Scientist: The target, a four helix bundle protein, has a single tryptophan, and it lies in the site our minibinder faces.

Target sequence: MEHKDLDVWKCSMDLVEEIYTMSSKFPDDERYGLTSQIRRSAISIPSNIAEGSGRKSDKELIQFISIALGSLTELETHYLIAIRLKYVDETKELMTLITKVKQLLLGFRNYLKRKL

Starting binder: DEDESSKKFFMRKFRRVFKIIRKYAREGGEDDEEYEEEVRFILRRLGKFVLRRFGEEAFEEFLSLA

Here is the predicted structure of the unmutated complex.
């Protein structure tokens, strides 16, 4: 496995764990709503990285990395909603992790695009 | 090696994730069906990857975490 793939994937896995921990604080009424939505978005990030890495071409991998970026954006939206509804407070630690995952995904996609 | 390290990292993360799912379902008074649906989603999205990347023994271990 190439080093860039592994770094992005591991960081996205850390994000999954943090989202599950943070969203456990959401009210029970959100179980099928915001809690389910943010958790599915979180799982989709490493899932799309993994799917793309199993593909034959860098062009296909770029497509899956773009889908992972979309899932991250959806996750960010749900996090901001949870903060606005006062289910959780924004933390520097989680925002730093989200930003790191975003930067790694963007950097990886740019790297792949330059190789085409 | 790096594959063994990556497998241990993955299993540690999902051991914690599934522990959270089980605790939430029991404390909320939810039935097993809701727990099973969330676990099924995770297995569907990541199960093939675990099997392909880490092999059948790792896949069986992943299933047992659920």
């Amino acid at each position: 496995m190439e080093h860039k793939d592994l770094d992005v994937w591991k960081c996205s896995m850390d994000l999954v764990e943090e989202i599950y921990t943070m969203s456990s604080k959401f009210p029970d009424d959100e179980r099928y709503g915001l809690t389910s939505q943010i958790r599915r978005s979180a799982i989709s990030i490493p899932s799309n990285i993994a799917e793309g890495s199993g593909r034959k071409s860098d062009k296909e991998l770029i497509q899956f990395i773009s889908i992972a970026l979309g899932s991250l954006t959806e996750l960010e939206t749900h996090y901001l909603i949870a903060i606005r509804l006062k289910y959780v407070d924004e933390t520097k630690e989680l925002m730093t992790l989200i930003t790191k995952v975003k930067q790694l995904l963007l950097g990886f996609r740019n790297y792949l695009k330059r190789k085409l | 090696d790096e594959d063994e390290s990556s497998k241990k990292f993955f299993m540690r993360k999902f051991r914690r994730v599934f522990k959270i799912i089980r605790k939430y379902a029991r404390e909320g008074g939810e039935d097993d069906e809701e727990y099973e649906e969330e676990v099924r989603f995770i297995l569907r999205r990541l199960g093939k990857f675990v099997l392909r990347r880490f092999g059948e023994e790792a896949f069986e271990e992943f299933l047992s975490l659920a």

How is each step judged?

Colleague: Against the reference, meaning the best design so far. All structures and binding outcomes here are computed predictions, not measurements.

Scientist: What does Asp1Ser + Phe14Leu + Leu46Phe do to the binder?

Colleague: It is predicted to stabilize the complex and becomes the reference. On binder helix 2, Leu46 touches only target Ser47, whereas the larger Phe46 also reaches Met13, Ile43 and Pro46. On helix 1, Leu14 keeps target Met13 but gives up Ile43. The new ring plausibly covers this hydrophobic patch better, though no swap is isolated.

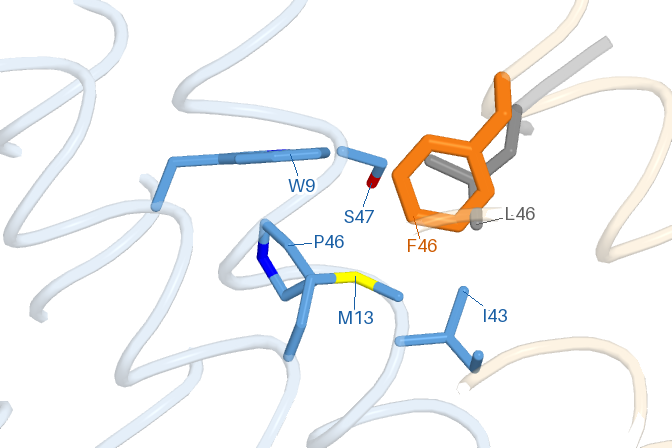
Leu46Phe beside target Met13, Ile43 and Pro46, with the old side chain gray, the new orange and target residues blue. These views use one predicted model apiece and draw its polar contacts as dashes; the text goes by what most predictions agree on, which may be fewer bonds.

Scientist: And Lys13Gly + Leu14Pro, on helix 1?

Colleague: Strong destabilization is predicted, with no reliable placement of the binder. Glycine cannot keep the lysine's salt bridges to target Asp14 and Glu17, and both new residues tend to disrupt helices.

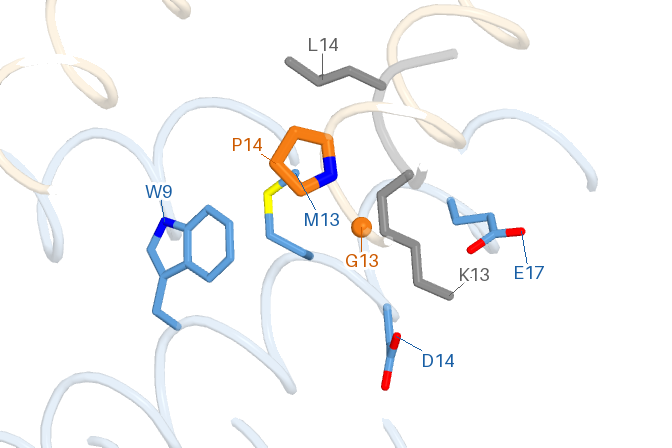
Lys13Gly + Leu14Pro near target Met13, Asp14 and Glu17.

Scientist: What about Phe10Val + Val17Leu?

Colleague: That pair is expected to destabilize the complex greatly. Binder residue 10 keeps target Trp9 but loses Met13, while binder residue 17 moves from target Tyr20 to Met13, suggesting that helix 1 sits differently.

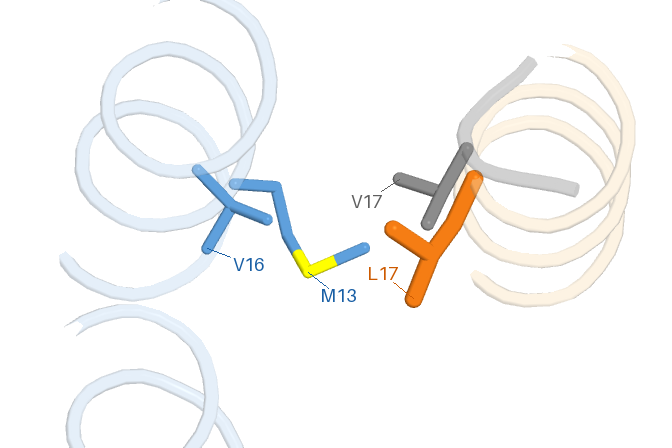
Val17Leu near target Met13 and Val16, with the old binder overlaid on the new pose.

Scientist: Phe9Ser + Ile20Tyr + Phe46Val?

Colleague: The prediction is marked destabilization, and the binding geometry is uncertain. Removing two rings that rest on target Met13 is a likely cause, though a bulkier neighbor for target Tyr20 may contribute.

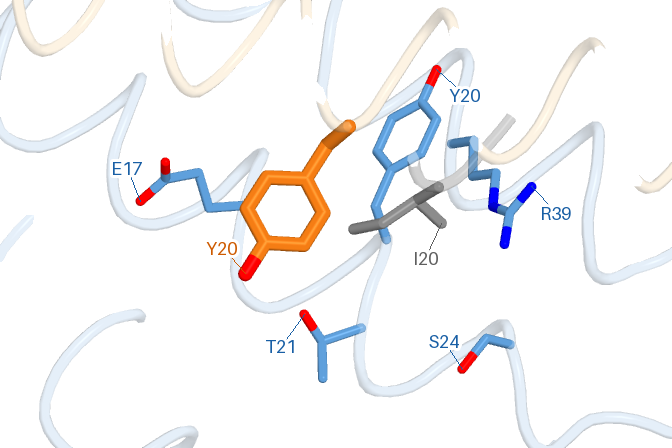
Ile20Tyr beside target Glu17, Tyr20 and Thr21.

Scientist: How does Val17Leu + Glu30Asp + Arg45Ala fare?

Colleague: It sharply destabilizes the modelled complex. Binder Leu17 again leaves target Tyr20 for Met13. In the binder's loop, the shorter Asp30 loses a salt bridge to target Arg31. Binder Ala45 gives up packing against target Ile43, Ser44 and Ser47, leaving a backbone hydrogen bond to Ser47. Their effects can't be separated here.

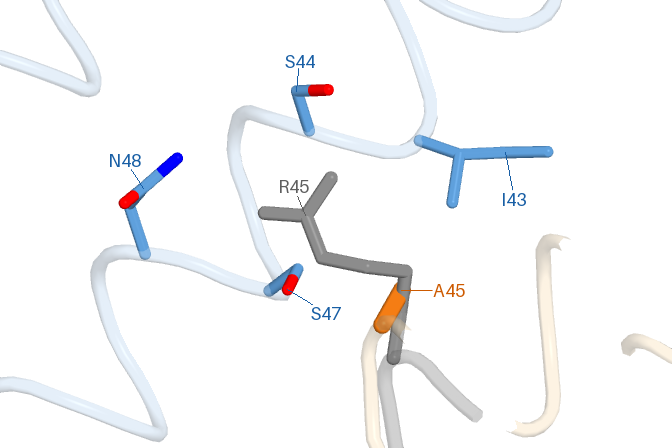
Arg45Ala beside target Ile43, Ser44 and Ser47.

Scientist: And Glu27Asn + Glu38Ala + Phe46Val?

Colleague: This step is predicted to destabilize the complex. On binder helix 2, Ala38 lacks glutamate's hydrogen bond to target Tyr20 and salt bridge to Arg39. The binder shifts, and its small Val46 meets only target Ala50.

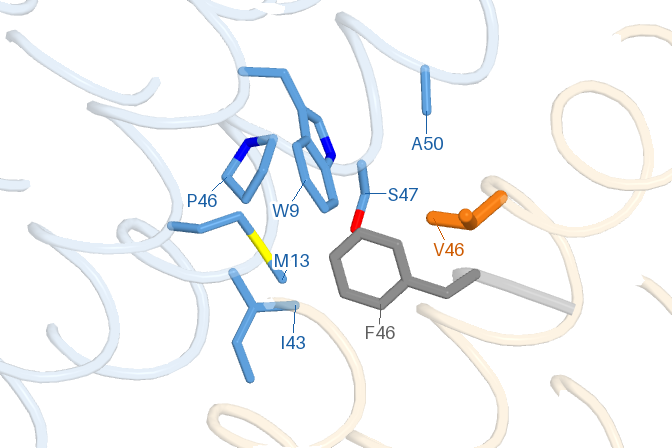
Phe46Val among target Met13, Ile43, Pro46 and Ala50.

Scientist: What comes of Tyr24Leu + Phe41Glu?

Colleague: Predicted destabilization. Binder residue 24 trades packing and a backbone hydrogen bond at target Arg31 for contact with Ser24. Binder Phe41 lies against target Arg40 and Ile43, but glutamate finds no lasting partner, despite arginine's opposite charge.

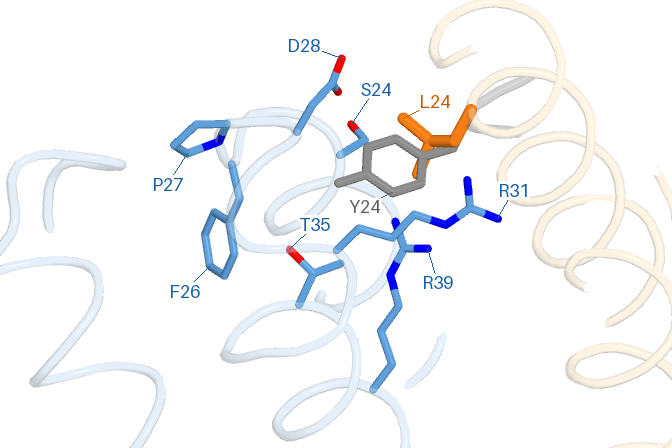
Tyr24Leu near target Ser24, Arg31 and Thr35.

Scientist: Ser1Asp + Asp32Ser + Phe46Leu?

Colleague: Together they destabilize the predicted complex. Binder Leu46 retreats to target Ser47 alone. The other swapped positions make no regular target contact, which points to the lost ring without proving it responsible.

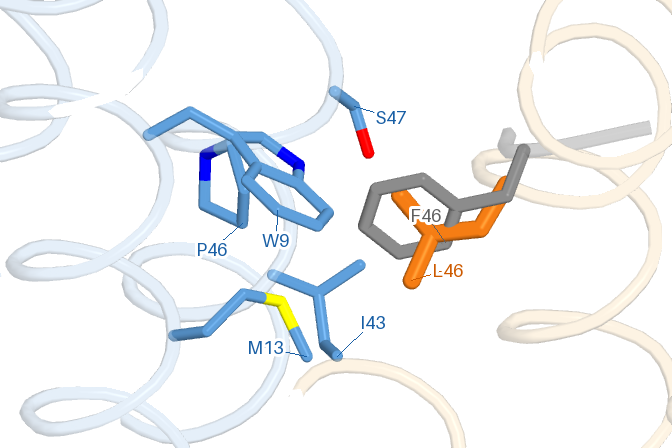
Phe46Leu among target Met13, Ile43, Pro46 and Ser47.

Scientist: What about Phe9Tyr + Glu27His?

Colleague: Destabilization is expected. Binder Tyr9 hydrogen bonds to target Asp14 and the Lys10 backbone, but loses phenylalanine's packing with Trp9 and Met13. Its hydroxyl may draw the ring off that nonpolar surface. Binder His27 stays outside the interface.

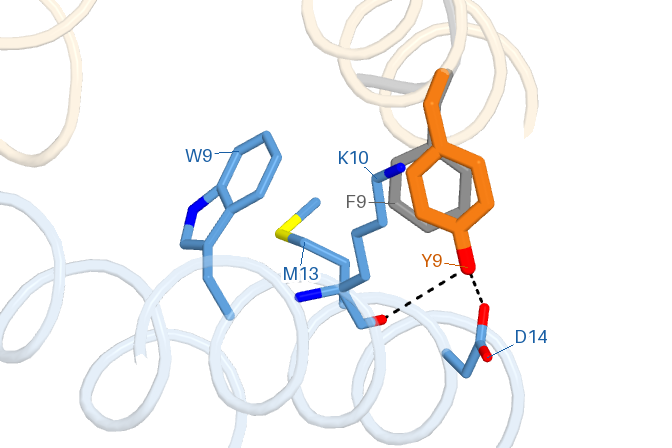
Phe9Tyr beside target Trp9, Lys10, Met13 and Asp14.

Scientist: And Arg45Ala + Lys48Arg, on helix 2?

Colleague: The pair is predicted to stabilize the complex, and both swaps enter the reference. Binder Ala45 again keeps just a backbone hydrogen bond to target Ser47. Where lysine has no regular partner, binder Arg48 forms a salt bridge with target Glu51. That may outweigh the lost packing and the nearby positive charge of target Arg55.

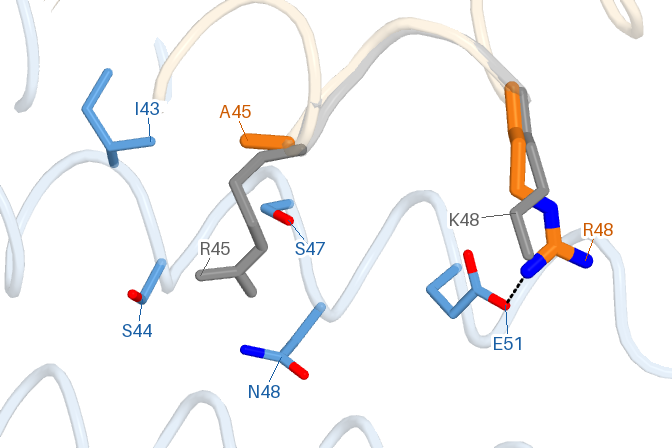
Arg45Ala + Lys48Arg near target Ser44, Ser47 and Glu51.

Scientist: How about Phe10Val + Asp31Gln + Glu34Val?

Colleague: Predicted stability is essentially unchanged, so the reference stays. Binder Val34 rests against target Arg31 and Tyr32 as glutamate does, suggesting charge is dispensable there. Binder Val10 loses target Met13, and binder Lys13 its bridge to target Glu17. The contacts don't explain why those losses are tolerated.

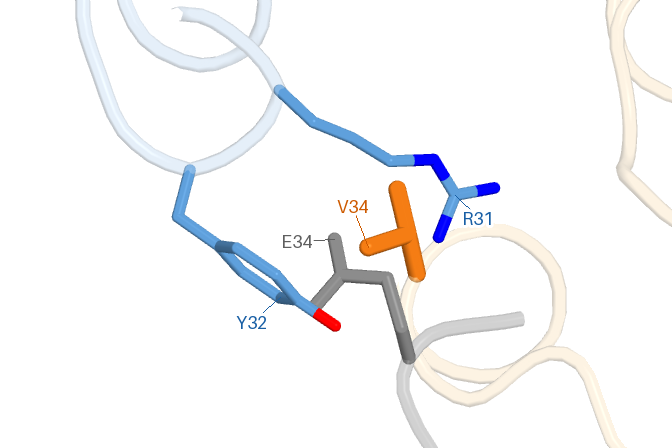
Glu34Val beside target Arg31 and Tyr32.

Scientist: Lys13Met + Asp31Gln?

Colleague: That is predicted to destabilize the complex strongly. The neutral methionine reaches target Trp9 and Met13 but cannot replace lysine's salt bridges to Asp14 and Glu17. The binder's loop residue 31 has no consistent target contact, so the missing charge is the likelier cause.

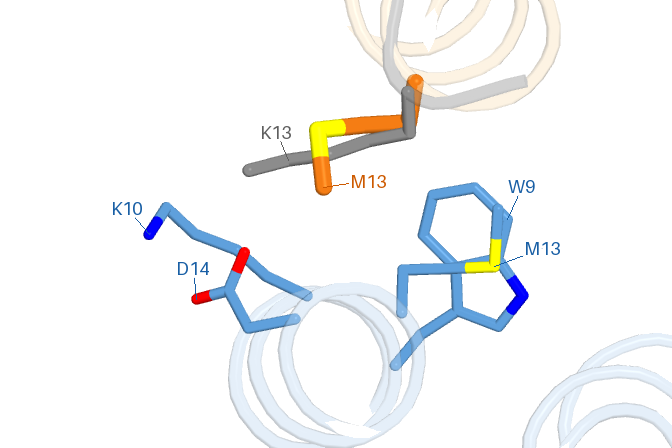
Lys13Met near target Trp9, Met13 and Asp14, with the old binder overlaid on the new pose.

Scientist: What does Ile20Leu + Glu38Asp do?

Colleague: It greatly destabilizes the computed complex. Binder Leu20 still meets target Tyr20. Binder Asp38 keeps the bridge to target Arg39 but loses both packing and a hydrogen bond with Tyr20, perhaps because it is one carbon shorter.

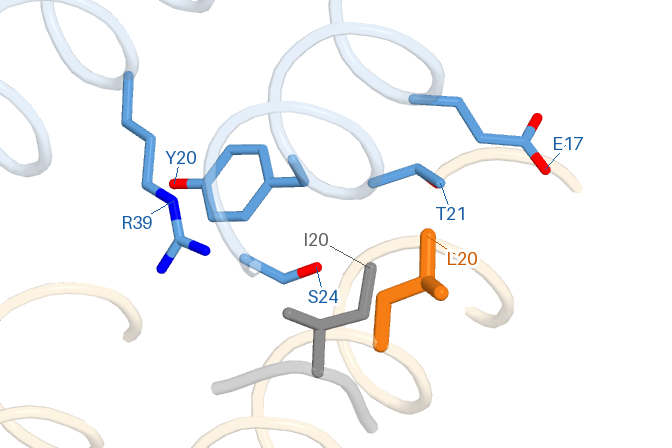
Ile20Leu beside target Tyr20, Thr21 and Ser24.

Scientist: And Glu33Asp + Glu34Val + Glu38Asp?

Colleague: A large destabilization is predicted. This time binder Asp38 holds target Tyr20 and loses Arg39, while binder Val34 keeps its neighbors and Asp33 only grazes the target. Glutamate's length may be needed to make both polar interactions at once.

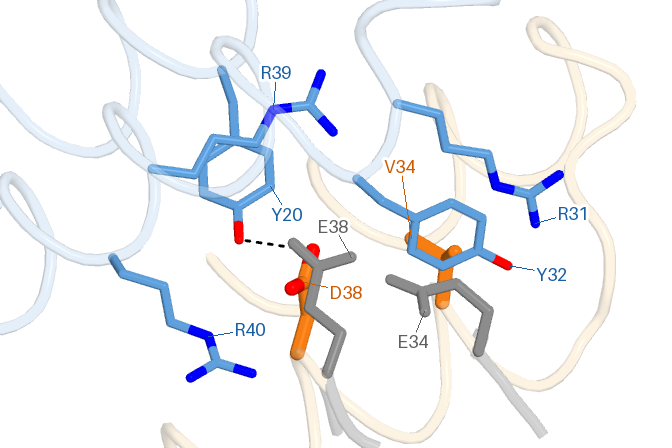
Glu34Val + Glu38Asp near target Tyr20, Arg31, Tyr32 and Arg39.

Scientist: Lys13Met + Tyr24Leu + Glu38Asp?

Colleague: The modelled complex is severely destabilized. Binder residue 13 loses its salt bridges, residue 24 moves from target Arg31 to Tyr20 and Ser24, and binder Asp38 lacks the hydrogen bond to target Tyr20. Any of these could contribute.

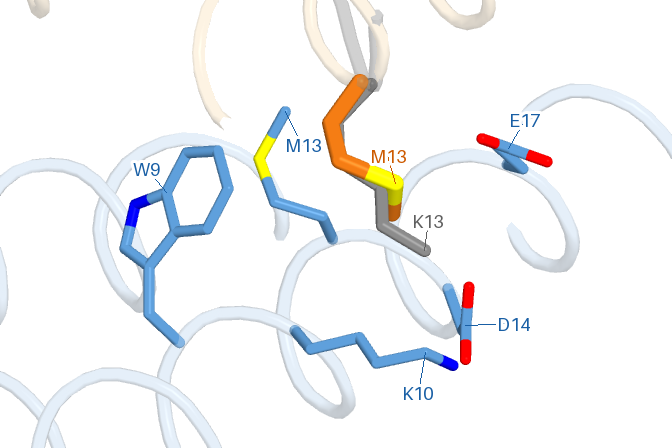
Lys13Met near target Trp9, Asp14 and Glu17, with the old binder overlaid on the new pose.

Scientist: How does Val17Leu + Glu38Asp fare?

Colleague: It is expected to destabilize the complex substantially. The binder shifts, with its Leu17 on target Met13 instead of Tyr20, and its Asp38 keeping only the hydrogen bond to that tyrosine.

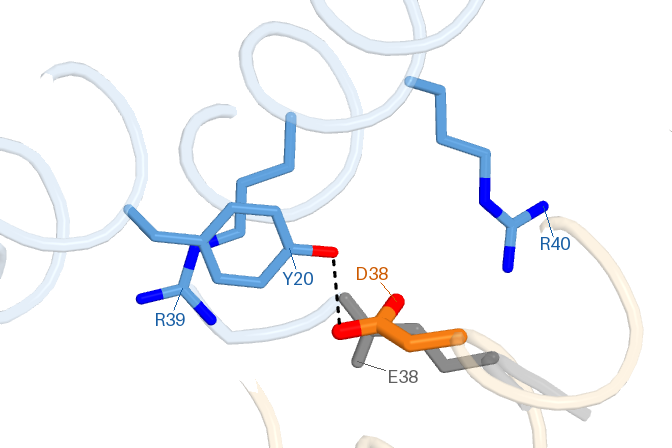
Glu38Asp beside target Tyr20, Arg39 and Arg40.

Scientist: What about Val17Leu + Asp31Gln + Arg53Glu?

Colleague: Destabilization is the prediction. Here binder Leu17 keeps target Tyr20 and adds Val16, and residue 53 on helix 2 gains a hydrogen bond to the target's Met1 backbone. Binder Leu14 loses target Met13, but the contacts offer no clear explanation.

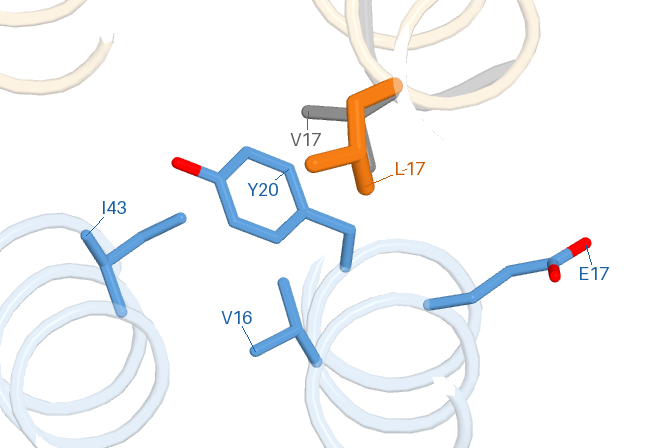
Val17Leu among target Val16, Glu17, Tyr20 and Ile43.

Scientist: And just Val17Leu + Arg53Glu?

Colleague: That strongly destabilizes the predicted complex. Binder Glu53 only brushes the target, binder Leu17 moves from target Tyr20 to Met13, and the binder's Phe9 and Phe10 lose that methionine. Leucine may be too bulky to seat as valine does, though it never appears alone.

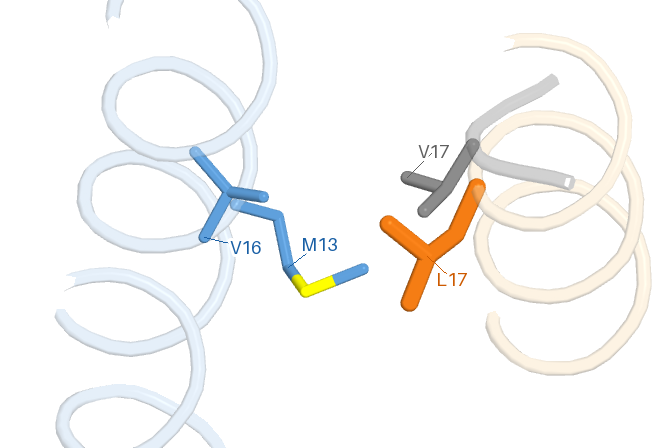
Val17Leu by target Met13 and Val16, with the old binder overlaid on the new pose.

Scientist: Glu2Lys + Phe10Tyr, on helix 1?

Colleague: A large destabilization is expected. Binder residue 2 loses only a faint contact with target Leu6. Binder Tyr10 keeps target Trp9 but exchanges Met13 for Leu6, and the binder's Phe9 and Leu14 also leave that methionine, suggesting a wider disturbance of the helix.

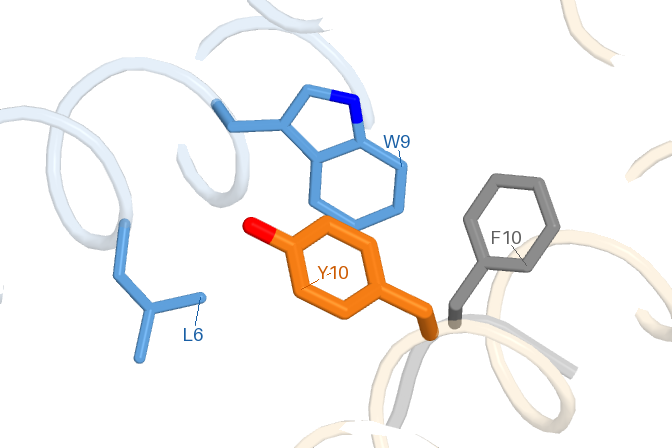
Phe10Tyr near target Leu6 and Trp9, with the old binder overlaid on the new pose.

Scientist: Which design is best overall?

Colleague: The one carrying Asp1Ser + Phe14Leu + Arg45Ala + Leu46Phe + Lys48Arg, whose complex is predicted to be far more stable than the starting one.

Its sequence: SEDESSKKFFMRKLRRVFKIIRKYAREGGEDDEEYEEEVRFILRAFGRFVLRRFGEEAFEEFLSLA

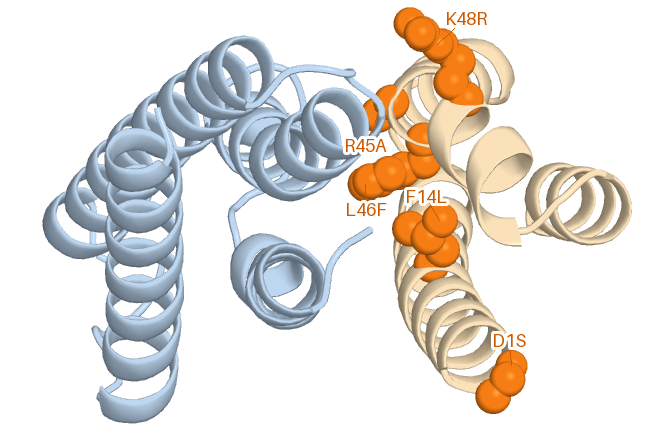
The whole final complex, target pale blue and binder pale orange, with side chains that differ from the start as orange spheres.

Scientist: So what does this target want from a binder?

Colleague: The predictions favor a hydrophobic center: binder Phe9, Phe10, Leu14, Phe41, Phe46 and Phe49 over target Trp9, Met13 and Ile43, and a compact binder Val17, with Ile20 and Ile21, against target Tyr20. Around that they favor charges with enough reach: binder Lys13 for target Asp14 and Glu17, binder Glu38 for target Tyr20 and Arg39, and binder Arg48 for target Glu51. Binder Tyr24 covers target Arg31, while position 45 can be small and position 34 appears tolerant.

Because the swaps come in groups, individual effects remain inferences. Still, the predictions argue against neutralizing binder position 13, shortening 38, enlarging 17, shrinking 46, adding hydroxyls to the rings at 9 and 10, or putting helix breakers into helix 1.